The target is a DUF5615 domain-containing protein from Acidimicrobiia, possibly just one domain of it: MRWLLDEMLPPATAAELRNLGHDATTVVETGLGGSDDAAVYEAAREHGRVIVTEDFADYAALAAHSQAADEQPATIVFVRKQCHPRGSALGPALARQLHTWAVDNAVPYPGVHWP

The starting design is a 63-residue minibinder: QRQALINERDGLREAMQQLRDFIKKYRESPEAGSRKVQKIIQFLQNLHARLERMLRRVIRALQ

Predicted structure:
Amino acid sequence: MRWLLDEMLPPATAAELRNLGHDATTVVETGLGGSDDAAVYEAAREHGRVIVTEDFADYAALAAHSQAADEQPATIVFVRKQCHPRGSALGPALARQLHTWAVDNAVPYPGVHWP
Amino acid sequence: QRQALINERDGLREAMQQLRDFIKKYRESPEAGSRKVQKIIQFLQNLHARLERMLRRVIRALQ
């Protein structure tokens, strides 16, 4: 699966997703570090990437606006760090969750997902 | 684990509250009668319903 990880997520998550056979990148790696959520959202739509974020409210609103404009929303997977181990184990744990979700959702519908 | 379910329950409740707040904001806006705003409300309501079904399953599992 092709992923775009929000900059708040550990870089190790993207690295582990690549080890599991995914095309994963981060907001920082694409040169969007420090950009607002709308810029990240539109980049993901343009490049056909699934967004991974903790910011449920802002991305849900962006998806709603795309739908209202008769545009296909980006595919967004919402994660919560508090559901995972802290420290160096966090990145790999998130990657495992996302990998399992992708196996179960090979062709995900556009819009917001709660894995 | 019971703690993982409690964490998920609390996360779903928070997300659903955020959606209700957005829906209220759009309903109270001067543009609430517009086709665009009605489509936004419908999208957020559909998302809220999906989270509600997940929340019900989590609550049942905690019983």

The site combines an alanine-rich helical stretch of the target, from F56 to A69, with loops bearing D70, R80, Q82, Y109, V112 and W114. The binder meets it with two helices. None of these binders has been made or assayed, so all structures and binding effects are computed predictions. Each mutant is compared with the baseline, the best design so far, which at first is the starting design.

## Mutant 1

What happens with A15M in binder helix 1 and R50Q in helix 2?

The mutant is predicted to bind more weakly. M15 touches target F56 and W114, as alanine does. R50 hydrogen-bonds to target Y109 and the V112 backbone, whereas the shorter, uncharged glutamine only grazes W114. Those lost bonds are a plausible cause, though this pair alone cannot show it.

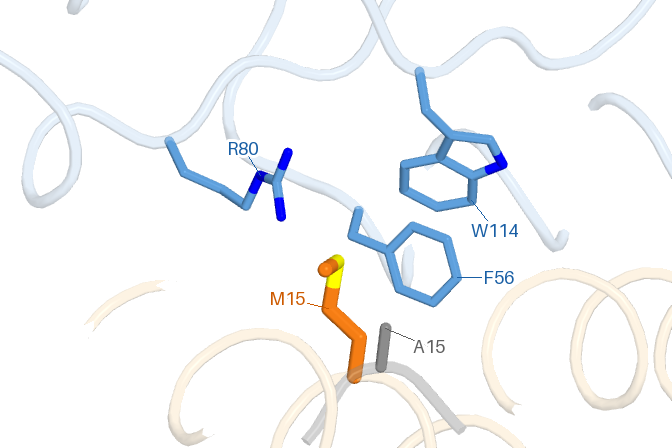
A15M beside target F56, R80 and W114, with the old side chain gray, the new one orange and target residues blue. Throughout, dashed lines are the polar contacts of just the one model drawn; the description keeps to bonds found in a majority of the models.

## Mutant 2

How does N7K, early in helix 1, affect binding?

Predicted binding stays about the same. A backbone hydrogen bond between N7 and target R80 gives way to one from lysine to the target's Q82 backbone. Binder E8 also gains a salt bridge to R80 and a hydrogen bond to target W114, without evident benefit.

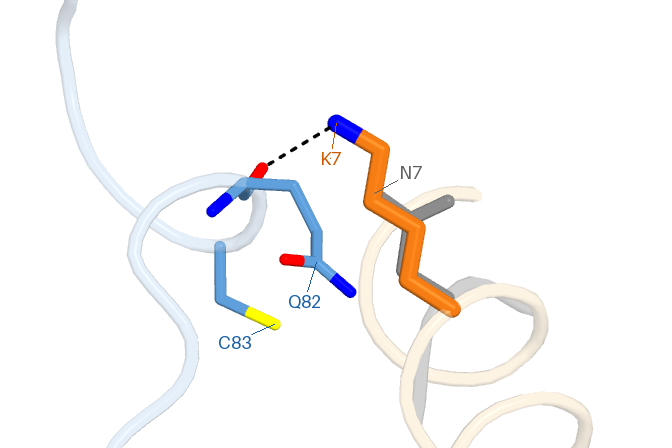
N7K with target Q82 and C83.

## Mutant 3

What does A15M do by itself?

It leaves predicted binding essentially unchanged. Methionine keeps the contacts with target F56 and W114, while binder L12 loses touch with W114. Since this replacement is tolerated alone, R50Q is the likely liability in mutant 1.

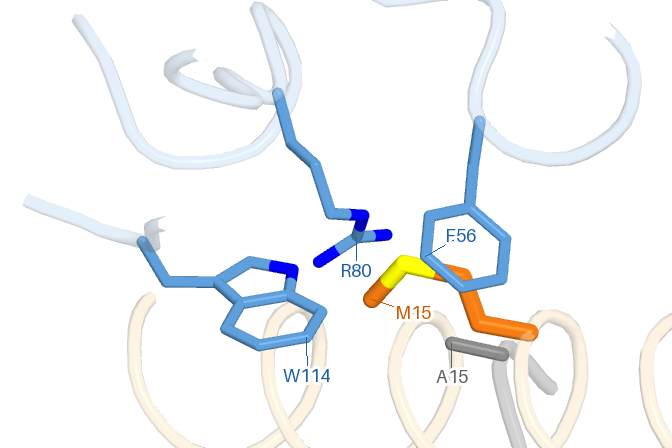
A15M near target F56, R80 and W114.

## Mutant 4

What follows from pairing L19F in helix 1 with L47A in helix 2?

Weaker binding is predicted. F19 extends leucine's contact with target F56 to A60 and W114. Alanine, however, gives up L47's fit against target F56 and V112, and binder L51 also leaves F56. Added bulk on one helix may not repay a gap on the other, but neither replacement is isolated.

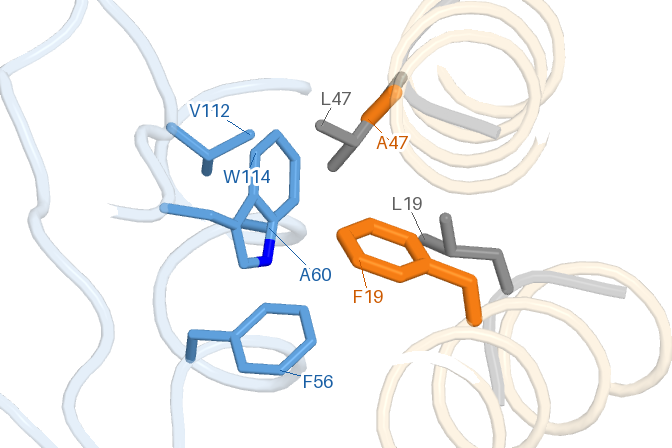
L19F and L47A among target F56, A60, V112 and W114.

## Mutant 5

How do I40M and F43D, both in helix 2, fare?

This design is predicted to bind far more weakly. In the baseline, I40 covers target A64, H65 and A68, and F43 covers A63, A64 and Q67. The mutant cannot be placed reliably, so its contacts are unknown. Burying a charged aspartate against alanines is probably costly, although methionine may contribute.

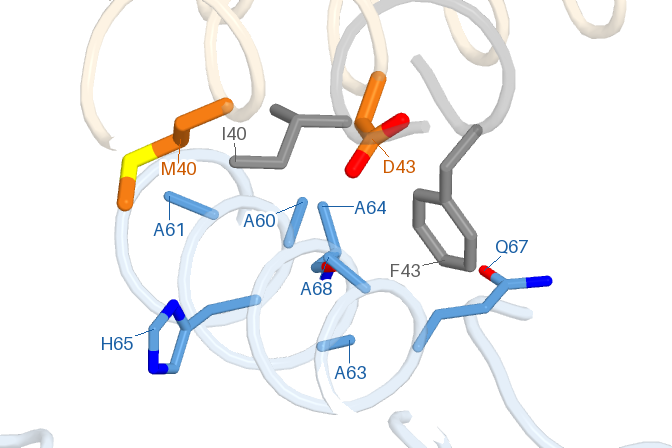
F43D and I40M with target residues including A63, A64, H65, Q67 and A68.

## Mutant 6

What is the effect of L12A in helix 1?

The binder is expected to hold more weakly. Leucine rests against target W114, but alanine finds no lasting contact, and binder A15 loses W114 too. Mutant 3 sheds the L12 contact harmlessly, so the trouble may be uncovering the tryptophan at both positions.

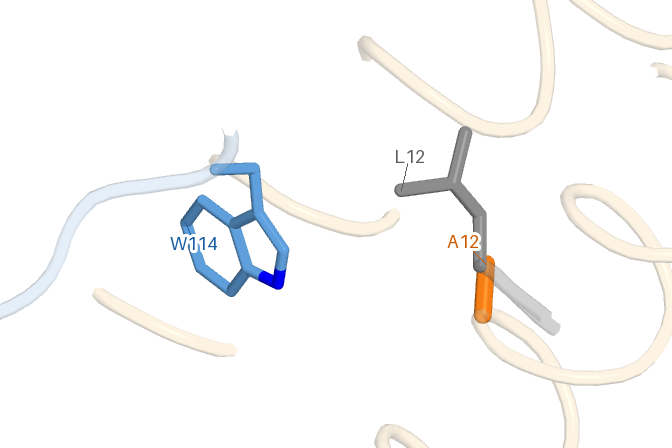
L12A beside target W114.

## Mutant 7

Where do F22Y in helix 1 and F43R in helix 2 leave the design?

They leave it predicted to bind more weakly. Y22 retains the ring's contacts with target A57 and A61 and adds a hydrogen bond to D58. R43 keeps target A64 and Q67 but loses A63, and the salt bridge from binder K39 to target D70 disappears. As in mutant 5, charge at position 43 is a reasonable suspect.

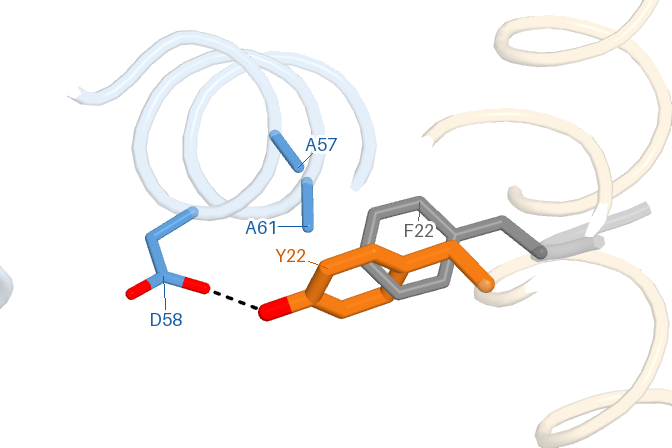
F22Y with target A57, D58 and A61.

## Mutant 8

What comes of K39Y together with L47M in helix 2?

Modelled binding becomes far weaker. The baseline's K39 lies against target A68 and pairs with D70, while L47 meets target F56 and V112. Tyrosine cannot form that salt bridge, and methionine is more flexible than leucine. Either could matter, but the mutant has no dependable bound structure to settle the question.

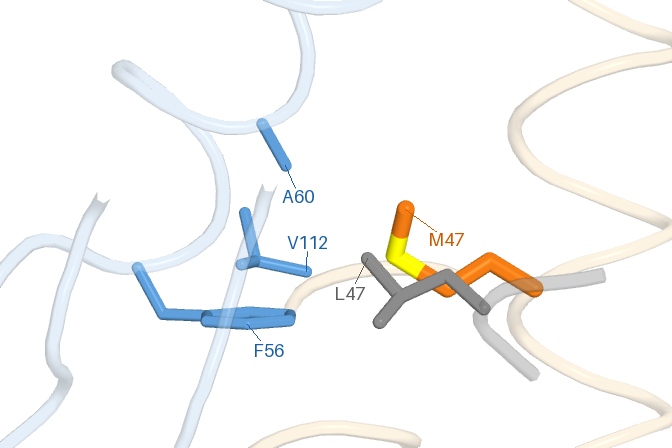
L47M with target F56, A60 and V112.

## Mutant 9

How does A15L in helix 1 compare with the baseline?

It is predicted to bind more weakly. Leucine keeps target F56 and W114 and also reaches F78, but binder L12 loses W114 and binder I40 loses target A68. Because methionine is tolerated here, leucine's branched shape seems a likelier problem than size alone.

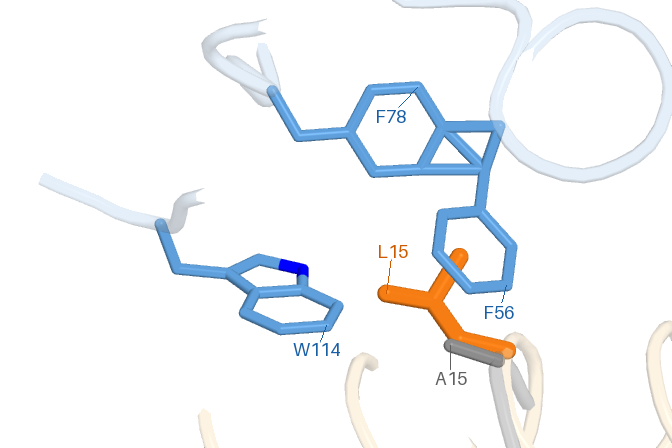
A15L among target F56, F78 and W114.

## Mutant 10

What if helix 1 carries both A15M and F22Y?

Computed binding hardly moves. M15 touches target F56 but no longer W114, and Y22 again adds a hydrogen bond to target D58. That bond may merely substitute for bonds to water. Tyrosine's tolerance here points toward F43R as the burden in mutant 7.

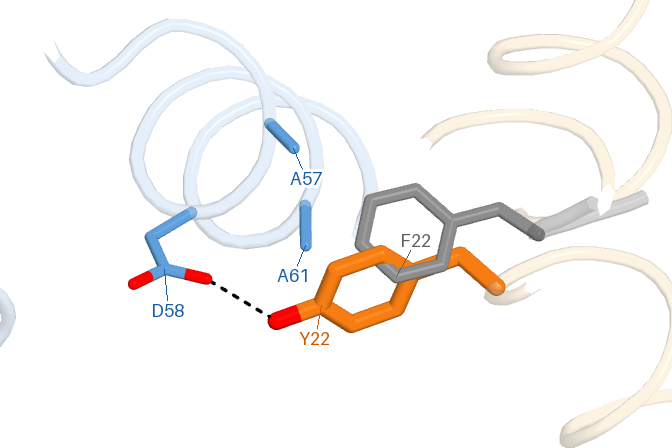
F22Y near target A57, D58 and A61.

## Mutant 11

How does the design respond to G11S in helix 1 and L51M in helix 2?

It is predicted to bind about as tightly as before. Where glycine scarcely reaches the target, serine hydrogen-bonds to Q82 and touches W114. M51 preserves leucine's contacts with target F56 and W114. Binder N7 loses its bond to target R80, so gains and losses may cancel.

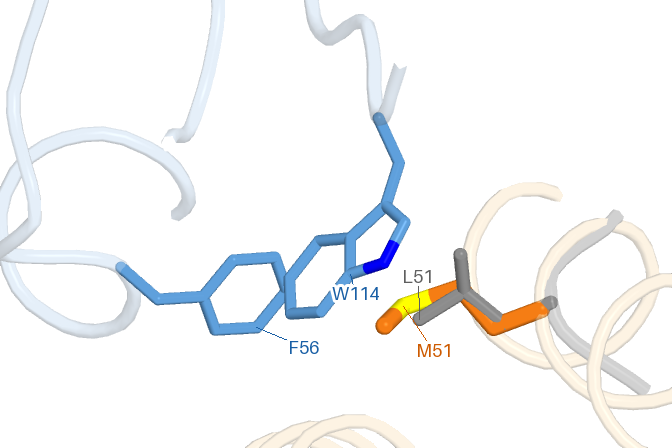
L51M beside target F56 and W114.

## Mutant 12

What does F43Y in helix 2 do?

No real change in binding is predicted. Tyrosine covers target A63, A64 and Q67 just as phenylalanine does. Alongside the mutants carrying aspartate or arginine here, this suggests that the patch suits an uncharged aromatic ring.

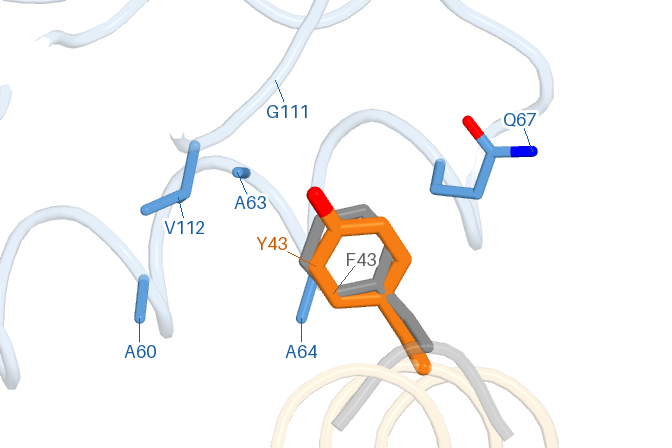
F43Y with target residues including A63, A64 and Q67.

## Mutant 13

How does A15Q in helix 1 fare?

The mutant is predicted to bind far more tightly and becomes the baseline. Alanine offers only nonpolar contact with target F56 and W114. Glutamine still lies against F56 but hydrogen-bonds to target R80 and W114. Its amide can both accept and donate hydrogen bonds, which probably satisfies polar groups that alanine, methionine and leucine cannot. The gain comes even though binder N7 loses its bond to R80 and binder L12 leaves W114.

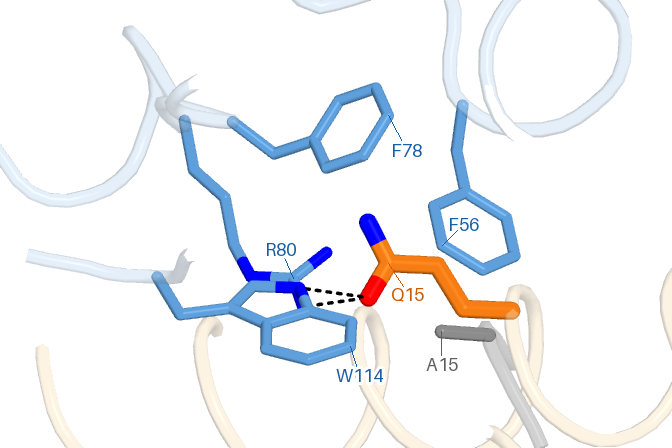
A15Q among target F56, F78, R80 and W114.

## Mutant 14

With Q15 carried forward, what happens on adding L51W in helix 2?

Much weaker binding is predicted. Tryptophan extends leucine's contacts with target F56 and W114 to F78 and V112, but binder Q15 loses its hydrogen bonds to target R80 and W114. The large ring appears to crowd glutamine out of position, a cost the extra contact does not repay.

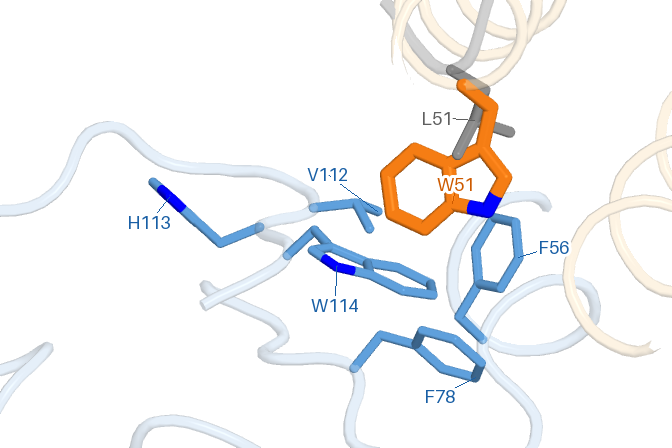
L51W with target F56, F78, V112, H113 and W114.

## Mutant 15

What is the result of Q15R in helix 1?

This binder is expected to bind far more weakly. Arginine touches target F56 and R80 and hydrogen-bonds to the V79 backbone, but glutamine's bonds to R80 and W114 are gone. It also brings a positive charge beside the target's own arginine, so polarity alone seems insufficient here.

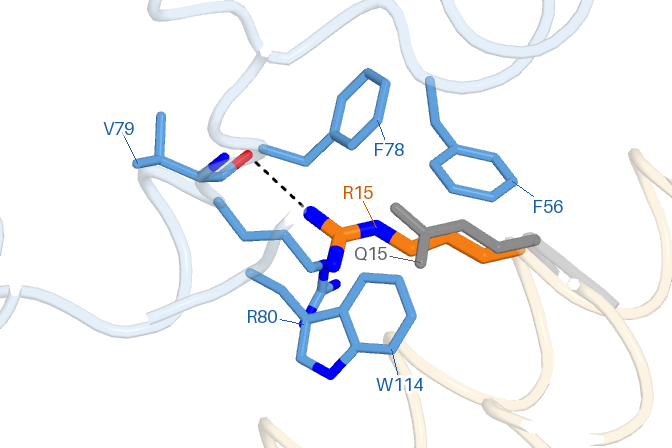
Q15R among target F56, F78, V79, R80 and W114.

## Mutant 16

What do K36E and F43Y in helix 2 do together?

Predicted binding remains level with the baseline. K36 only brushes target H65 and A68, and glutamate only brushes A68, which may be why reversing the charge matters little. Y43 again keeps phenylalanine's contacts, and a new hydrogen bond from binder K39 to the target's A68 backbone brings no clear gain.

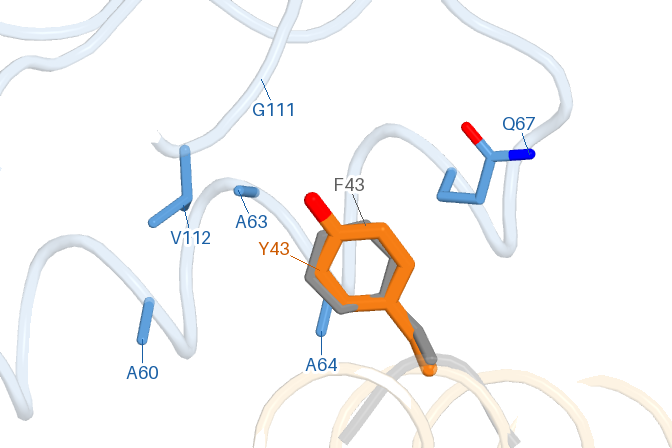
F43Y near target residues including A63, A64 and Q67.

## Mutant 17

How does the helix 2 pair K36Y and L44F compare?

The mutant is predicted to bind more tightly, and both replacements join Q15 in the baseline. Unlike the loosely engaged lysine, Y36 lies along target H65, A68 and A69 and hydrogen-bonds to H65. F44 keeps leucine's contact with target A64 and adds A61. Broad rings plausibly cover these small alanines better, though the credit cannot be divided between the replacements.

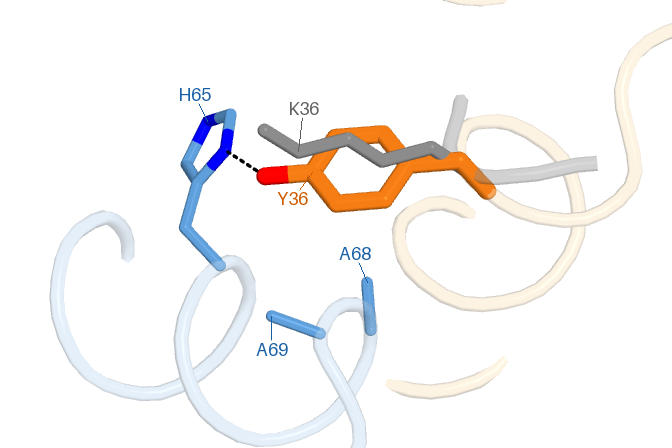
K36Y beside target H65, A68 and A69.

## Mutant 18

What follows from E8D in helix 1 with R50P in helix 2?

The prediction is for far weaker binding. E8 hardly meets target R80 and C83, whereas D8 contacts both and forms a salt bridge with R80. Binder Q15, however, loses its bond to R80. Proline keeps R50's contact with target W114 but forfeits the hydrogen bonds to Y109 and V112, and it may distort helix 2. Both replacements could contribute.

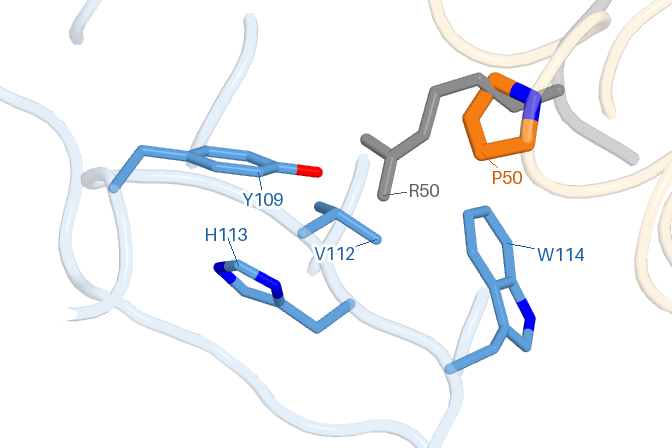
R50P with target Y109, V112, H113 and W114.

## What the target wants

The best design is mutant 17, which carries A15Q, K36Y and L44F and is predicted to bind far more tightly than the start, with a confidently modelled interface. Its sequence is: QRQALINERDGLREQMQQLRDFIKKYRESPEAGSRYVQKIIQFFQNLHARLERMLRRVIRALQ

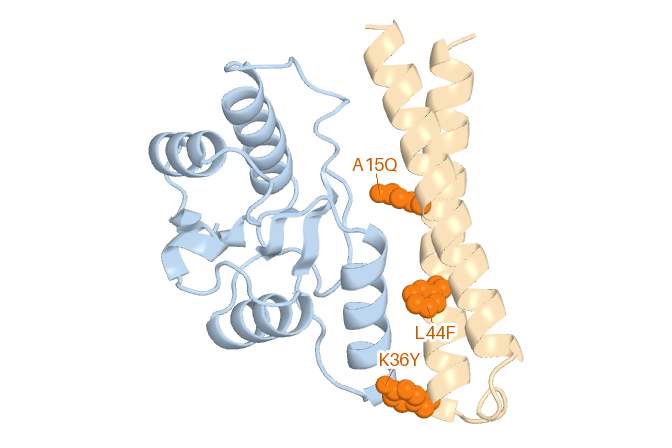
The whole final complex, with the target pale blue, the binder pale orange and the side chains that differ from the start as orange spheres.

The predictions most clearly favor glutamine at binder position 15, where a neutral amide can hydrogen-bond to target R80 and W114. Around it they favor medium-sized nonpolar side chains, with binder L12, L19, L47, L51 and M54 facing the region of target F56, R80, V112 and W114. Arginine appears preferred at binder position 50, where it reaches target Y109 and the V112 backbone.

Along the target's alanine-rich helix, the favored binder surface is largely aromatic: phenylalanine or tyrosine at 22 and 43, and Y36 together with F44. Binder I40 adds nonpolar contact, Y26 bonds to target H65, and K39 pairs with target D70.

The predictions argue against leucine or arginine at binder position 15, alanine at 12 and tryptophan at 51. Less directly, paired replacements warn against charge at 43, alanine at 47, glutamine or proline at 50, and K39Y combined with L47M. Extra contact is not enough in itself, and it is especially disfavored when it displaces the hydrogen bonds of Q15.